# Minibinder substitutions against a Flavobacteriales antibiotic biosynthesis monooxygenase

Target sequence: MLTYWKNGQAPSAPFFAVIFVSKKTDELEGYAAMDDLLMNEAQKQMGFLGYSSVSNSEGGIFISYWASREAIDIWRKHTDHQVAKQKAPRQWYQYYLSIISEVSSVREFHKNIQAMAE

Starting binder sequence: ETLTEILEKLIRKGNLTDEQFKGGMSFIADMMMQDLLVDADDKGVSNEEANKLALELMGEMDSLYDELKALHKESQAAYKAAQ

Backbone model:
């Protein structure tokens, strides 16, 4: 499944997408898959609409979807603290790109979904 | 409740595979990076300064990774012993 929608279907535009394209270093590569357990707990956050994710050995694209810009800010400010910085940290990323976009239109298609009838 | 706290609770159950643990850590690292870069953009911080802050954040990621990896191994062992 490439895309998860909190309410089972794509929401009505407009909404926001936060896009992160990255490639981790060789030591950390290949473990970018989202744990469904973590996302099940995270989806309880107010304003979260869903995500799309794909990754392989060349890198990954993660897109999170949010009802408002304010929901993005509230959600993302809760990273951890209270740990001492290591003074010679390993490099986690070879590449990263972060984009925030307002989504003005959405369309979604599933082949043969009607053949799976209730 | 933070994403780190959520992952920590999942780890303490003891039934995560090593792949699930690494996936959770990778996800948290991506979210920490996105939070930093979004905040830097909102504040108009230069690319040079944002990248410097990103390097500092990687030091925090390393410490968090080491702490949670130790917890993961302890939790796995306790779970296996209780089976």
């Amino acid at each position: 499944m490439l895309t998860y929608w909190k309410n089972g279907q794509a929401p009505s535009a407009p909404f926001f997408a936060v896009i992160f394209v990255s490639k981790k270093t060789d030591e950390l590569e290949g473990y970018a898959a989202m744990d469904d357990l973590l996302m099940n707990e995270a989806q309880k956050q107010m304003g979260f609409l869903g995500y799309s994710s794909v990754s392989n050995s060349e890198g990954g694209i993660f897109i999170s979807y949010w009802a408002s810009r304010e929901a993005i800010d509230i959600w993302r400010k809760h990273t951890d603290h209270q740990v001492a910085k290591q003074k010679a940290p390993r490099q986690w990323y070879q590449y990263y790109l972060s984009i925030i976009s307002e989504v003005s239109s959405v369309r979604e298609f599933h082949k043969n979904i009607q053949a799976m009838a209730e | 409740e933070t994403l780190t706290e959520i992952l920590e609770k999942l780890i303490r159950k003891g039934n995560l595979t090593d792949e699930q643990f690494k996936g959770g850590m990778s996800f948290i690292a991506d979210m920490m990076m996105q939070d930093l870069l979004v905040d830097a953009d909102d504040k108009g911080v230069s690319n040079e300064e944002a990248n410097k802050l990103a390097l500092e954040l990687m030091g925090e990621m390393d410490s968090l990774y080491d702490e949670l990896k130790a917890l993961h191994k302890e939790s796995q062992a306790a779970y296996k012993a209780a089976q």

The site on the monooxygenase combined strand, helix and loop residues. Binder helix 1 lay against target L37, L38 and E41. Helix 2 met an aromatic surface that included target F20, F62, Y93 and Y96, and helix 3 ran past the target loop carrying R90 and W92. Every structure and binding outcome described here was predicted by computation, and none was measured.

## Helices 2 and 3 along the aromatic surface

The first mutant combined D62V, L64V and D66E. Binder D62 had hydrogen-bonded to target R90 and W92, both aspartates had formed salt bridges with R90, and L64 had no steady partner. Predicted affinity was lower. E66 kept its salt bridge, whereas V62 only rested against R90 and W92, so the loss of polar bonds there was a plausible cause.

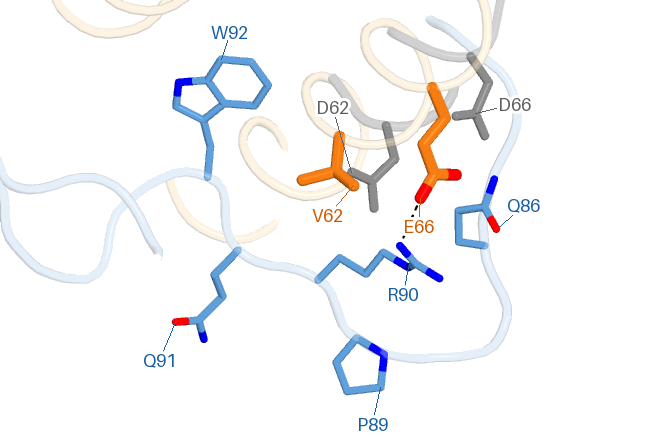
D62V and D66E, with old side chains in gray, new ones in orange, and target residues including R90 and W92 in blue. Only one of the repeated predictions is pictured each time, with dashes for its possible hydrogen bonds; the text follows the consensus of the predictions, so the two can differ.

F27M, D35N and M61Q were also made on the starting design. Binder F27 had sat among target M34, L38, M39 and F62, with D35 against target R76 and M61 against target W92. By the model, this mutant was less likely to bind. The new residues kept similar neighbours, so the cost may have come from losing a rigid ring or making a nonpolar contact more polar.

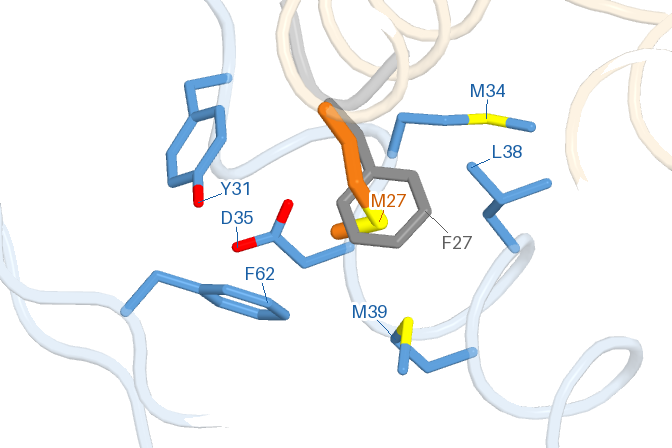
F27M among target M34, L38, M39 and F62.

T2N, I6L and M58V replaced residues that had touched target H78, the L38/E41 patch and W92, respectively. Predicted affinity was essentially unchanged, and the starting design stayed. N2 moved to target W75 and L6 to Q45, while V58 still reached W92, suggesting some tolerance at these positions.

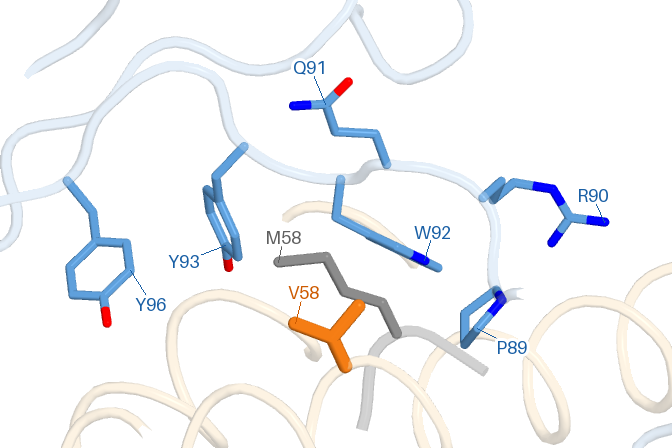
M58V beside target P89, W92 and Y93.

A54V changed a helix 3 alanine that had only grazed target Y96. Predicted affinity was higher, and this became the best design so far. The valine packed against Y96, although binder N51 lost its hydrogen bond to that tyrosine. The larger nonpolar side chain probably filled space beside the ring.

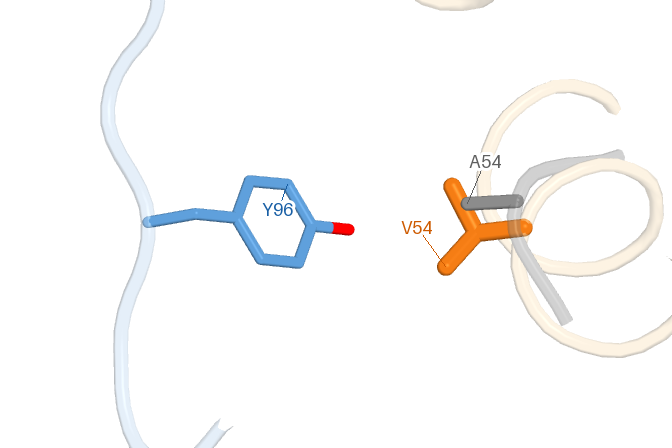
A54V next to target Y96.

With V54 in place, M32E, E60D and L64Y altered residues in slight contact with target T79 (binder M32) and V83 (the other two). The model made this mutant far less likely to bind. E32 met target K77 and H78, hydrogen-bonding to the K77 backbone, while D60 and Y64 stayed peripheral. A charge amid the nonpolar residues of helix 2 may have been costly, but its effect was not isolated.

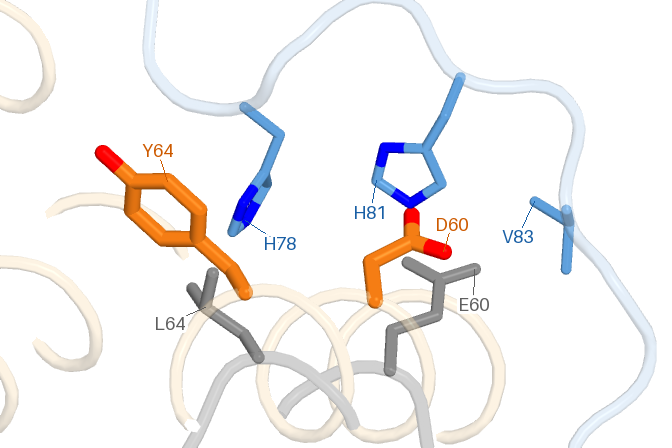
E60D and L64Y near target H78, H81 and V83.

M33F replaced a helix 2 methionine nestled among target F20, Y93 and Y96. Predicted affinity fell. Of those partners, the phenylalanine retained only Y93, and new contacts elsewhere did not compensate. A flexible chain probably fitted between the aromatic residues better than a rigid ring.

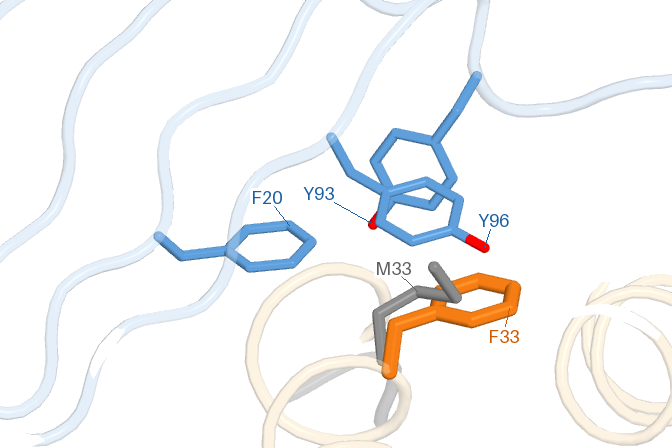
M33F with target F20, Y93 and Y96.

T2R, L16V and D42W came next. In the binder's loops, T2 had brushed target H78 and L16 had no stable contact, while D42 in helix 2 had formed salt bridges with target R69 and R76. The mutant was about as likely to bind, by the model, and was not kept. W42 lay against target R69 and I72, and V16 reached target M34, so new packing may have offset the lost charge pairs.

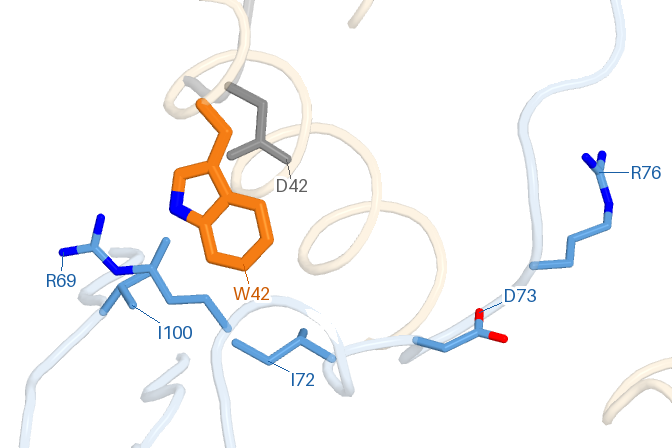
D42W near target R69, I72 and R76.

## Polar side chains facing target R90, F20 and K24

D62L removed the helix 3 carboxylate that had paired with target R90 and hydrogen-bonded to W92. This mutant was far less likely to bind, by the model, and could not be placed on the target with confidence. Leucine is similar in size but can make neither interaction, which suggested that the polar bonds helped anchor the helix.

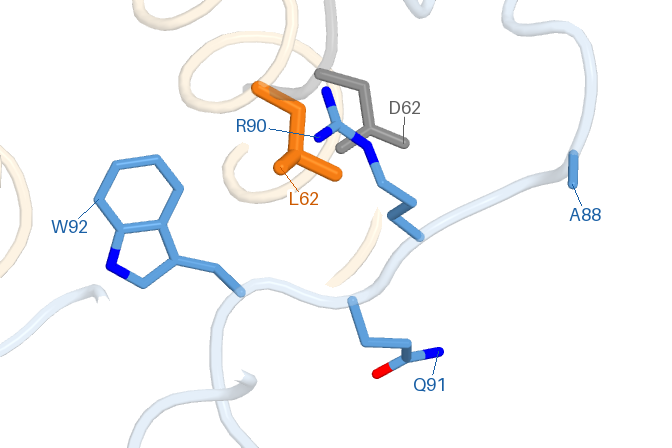
D62L beside target R90, Q91 and W92.

In the mutant carrying T2S, Q34A and V38I, the old threonine had skimmed target H78, the glutamine had rested on F20 and the valine on I100. Predicted affinity dropped sharply. I38 added target V18, but A34 scarcely reached F20, S2 had no steady partner, and binder M31 lost target W75. Shortening residue 34 may have left a gap over the target's strands.

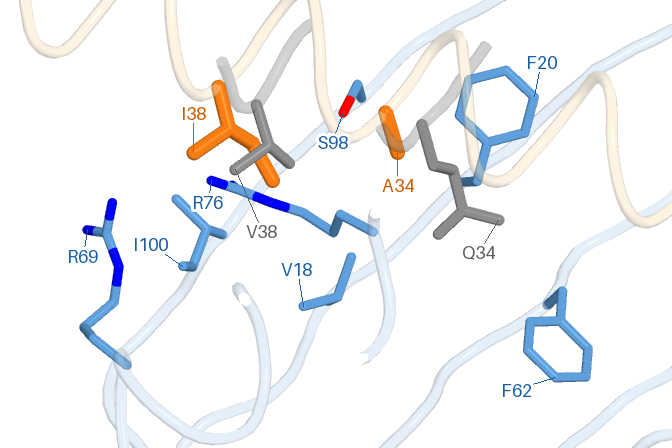
Q34A and V38I against target V18, F20, S98 and I100.

D30P replaced a helix 2 aspartate that had touched target F20, formed a salt bridge with K24 and hydrogen-bonded to Y93. Binding became far less likely in the model, and no reliable arrangement emerged. Proline both removes the charge and disrupts helical hydrogen bonding, and either could have been responsible.

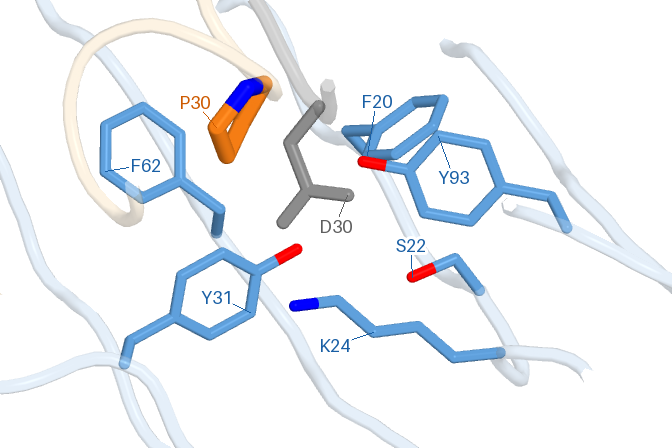
D30P with target F20, K24 and Y93.

## Helix 3 and the target loop around V83

E60D, now alone, shortened a side chain that had lightly touched target V83. Predicted affinity was lower. D60 grazed target K85 instead, and binder M31 lost its contact with target W75. The faint local contacts did not explain the result.

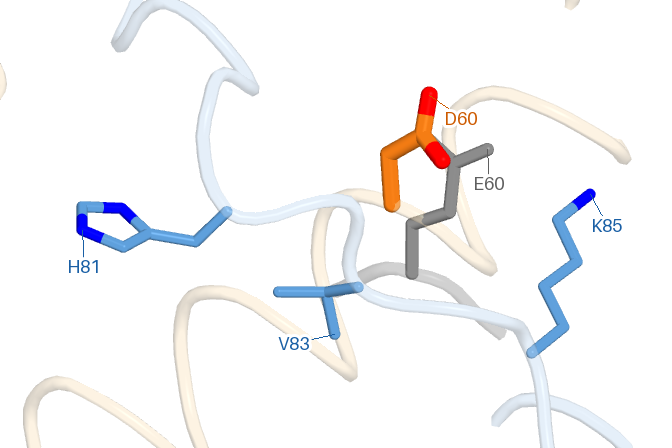
E60D near target H81, V83 and K85.

K52E, S63E and D66E all lay in helix 3. Binder K52 had no lasting contact, S63 had brushed target V83, K85 and Q86, and D66 had paired with target R90. The model rated this mutant more likely to bind, and all three substitutions were carried forward. E66 kept the salt bridge, while E52 and E63 made little or no contact. Binder M31 and M32 gained target I74 and W75, respectively, though V54 left target Y96. Added negative charge may have suited this lysine- and arginine-bearing stretch of the target, but no single substitution could be credited.

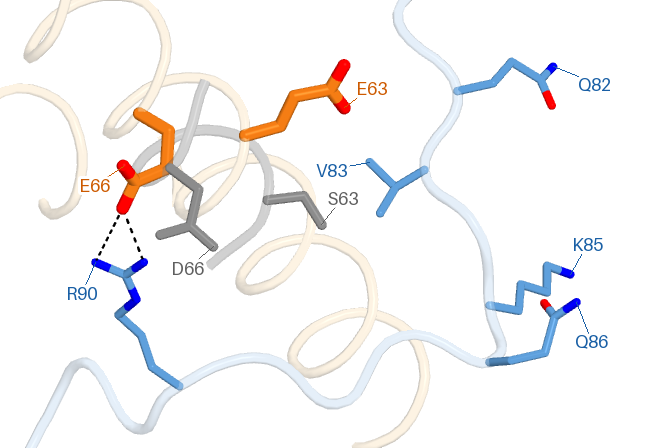
S63E and D66E alongside target Q82, V83, K85 and R90.

E56A, E60S and D62S removed acids from the same helix. E56 had formed a salt bridge with target K85, E60 had leaned on V83, and D62 had bonded to R90 and W92. The result was lower predicted affinity. S62 preserved the W92 hydrogen bond, but A56 and S60 made only glancing contacts. Losing the charge pairs at positions 56 and 62 was the likely cost.

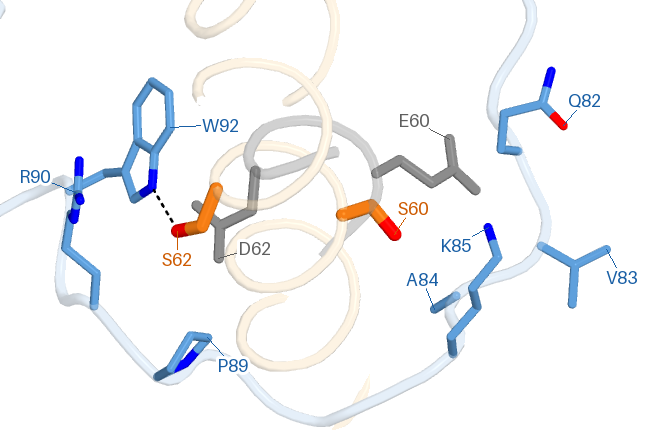
D62S and E60S with target V83, P89, R90 and W92.

## Both sides of target W92 and the neighbouring strands

T2S, A29L and D42E were tried together. Binder T2 had no steady partner, A29 had touched target W92 and made a backbone hydrogen bond to Y93, and D42 had paired with target R69. Predicted affinity rose, making this the best design so far. L29 kept the alanine's interactions and also reached target K24, whereas S2 only brushed target H78 and E42 lost the salt bridge. Fuller packing by leucine seemed the likeliest contributor, though it was not tested alone.

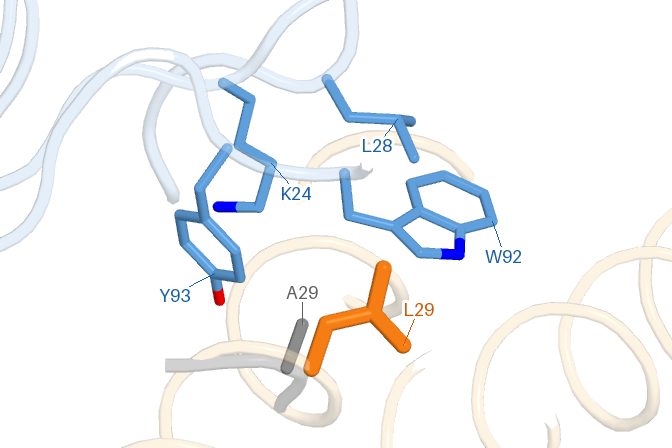
A29L among target K24, L28, W92 and Y93.

On that background came G24M, D62F and Y65Q. Binder G24 had been just within reach of target L38, D62 had bonded to target Q86 and R90, and Y65 had lain against target L28 and W92. The mutant was much less likely to bind, by the model, which found no dependable placement. This was consistent with D62L, although crowding at position 24 or loss of the tyrosine ring could have contributed.

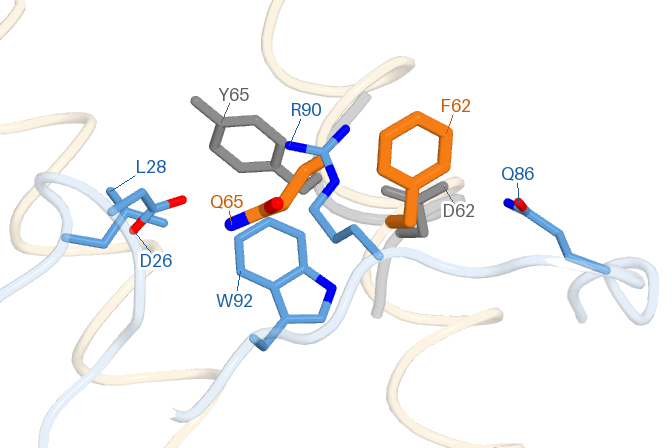
D62F and Y65Q, overlaid on the earlier design's pose, with target L28, Q86, R90 and W92.

T4V, L55A and D62S changed two residues that had grazed target W75 and P89, respectively, and the aspartate paired with target R90. Predicted affinity was far lower. S62 again hydrogen-bonded to target W92 without a salt bridge, and binder I28, M31 and M32 lost contacts with target I74 or W75. The missing charge was again a suspect.

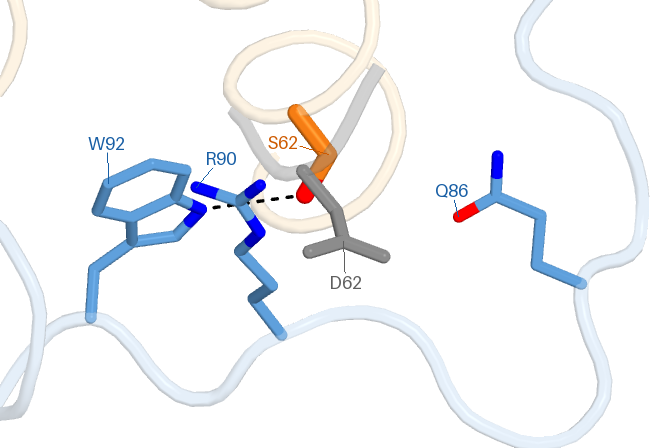
D62S beside target Q86, R90 and W92.

L29F enlarged the leucine that had rested on target K24 and W92. The model scored binding as less likely. F29 touched target L28, W92 and Y93 but no longer K24, and binder S26 and Y65 lost their packing against target Y31 and L28, respectively. The ring may have displaced its neighbours.

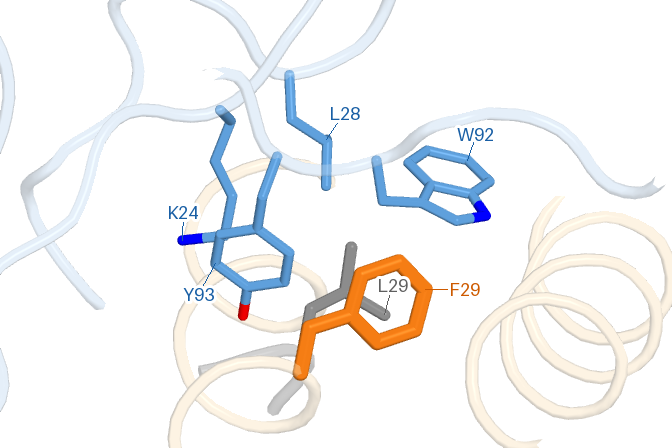
L29F among target K24, L28, W92 and Y93.

Q34M replaced the glutamine lying against target F20 and I74. Predicted affinity declined. The methionine met target V18 instead, and binder I28, M31 and M32 lost contacts with target I74 or W75. Together with the Q34A mutant, this suggested that glutamine helped seat helix 2 in a way that length alone did not reproduce.

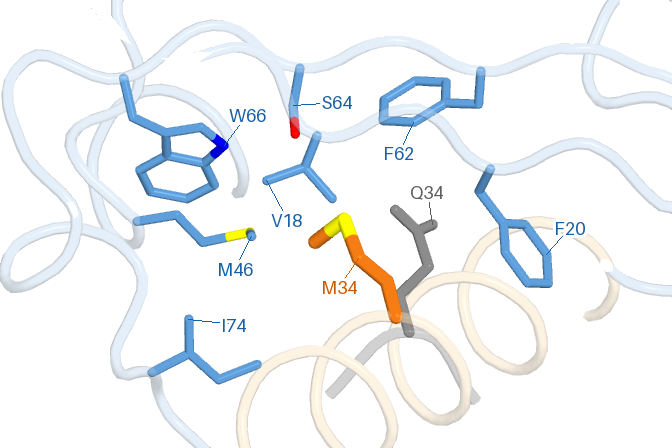
Q34M near target V18, F20 and I74.

## The whole interface

The best design overall carried T2S, A29L, D42E, K52E, A54V, S63E and D66E. By the model, it was far more likely to bind than the starting design, and its interface was predicted with confidence.

Final binder sequence: ESLTEILEKLIRKGNLTDEQFKGGMSFILDMMMQDLLVDADEKGVSNEEANELVLELMGEMDELYEELKALHKESQAAYKAAQ

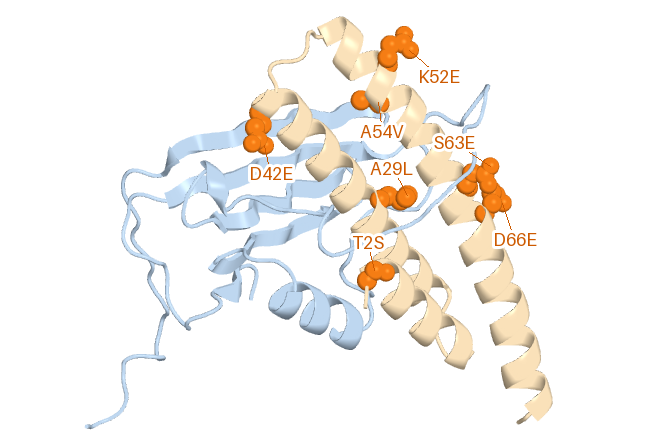
The final complex, with the target in pale blue, the binder in pale orange and the side chains that differ from the start as orange spheres.

The predictions favored an interface carried by helix 2, with binder F27 against target M34, M39 and F62, a flexible M33 among the target's aromatic rings, and nonpolar I28, M31 and M32 beside target W75. Within that helix they favored aspartate at 30, facing target K24 and Y93, and glutamine at 34. Leucine suited position 29 better than phenylalanine.

On helix 3, they favored valine over alanine at 54, packing around target W92 from binder M58, M61 and Y65, and an acidic face with glutamate at 60 and with D62 and E66 paired to target R90. Every mutant lacking D62 had lower predicted affinity. The changes to avoid, by the model, were removing that charge, putting proline at 30, placing phenylalanine at 29 or 33, replacing Q34 and shortening E60.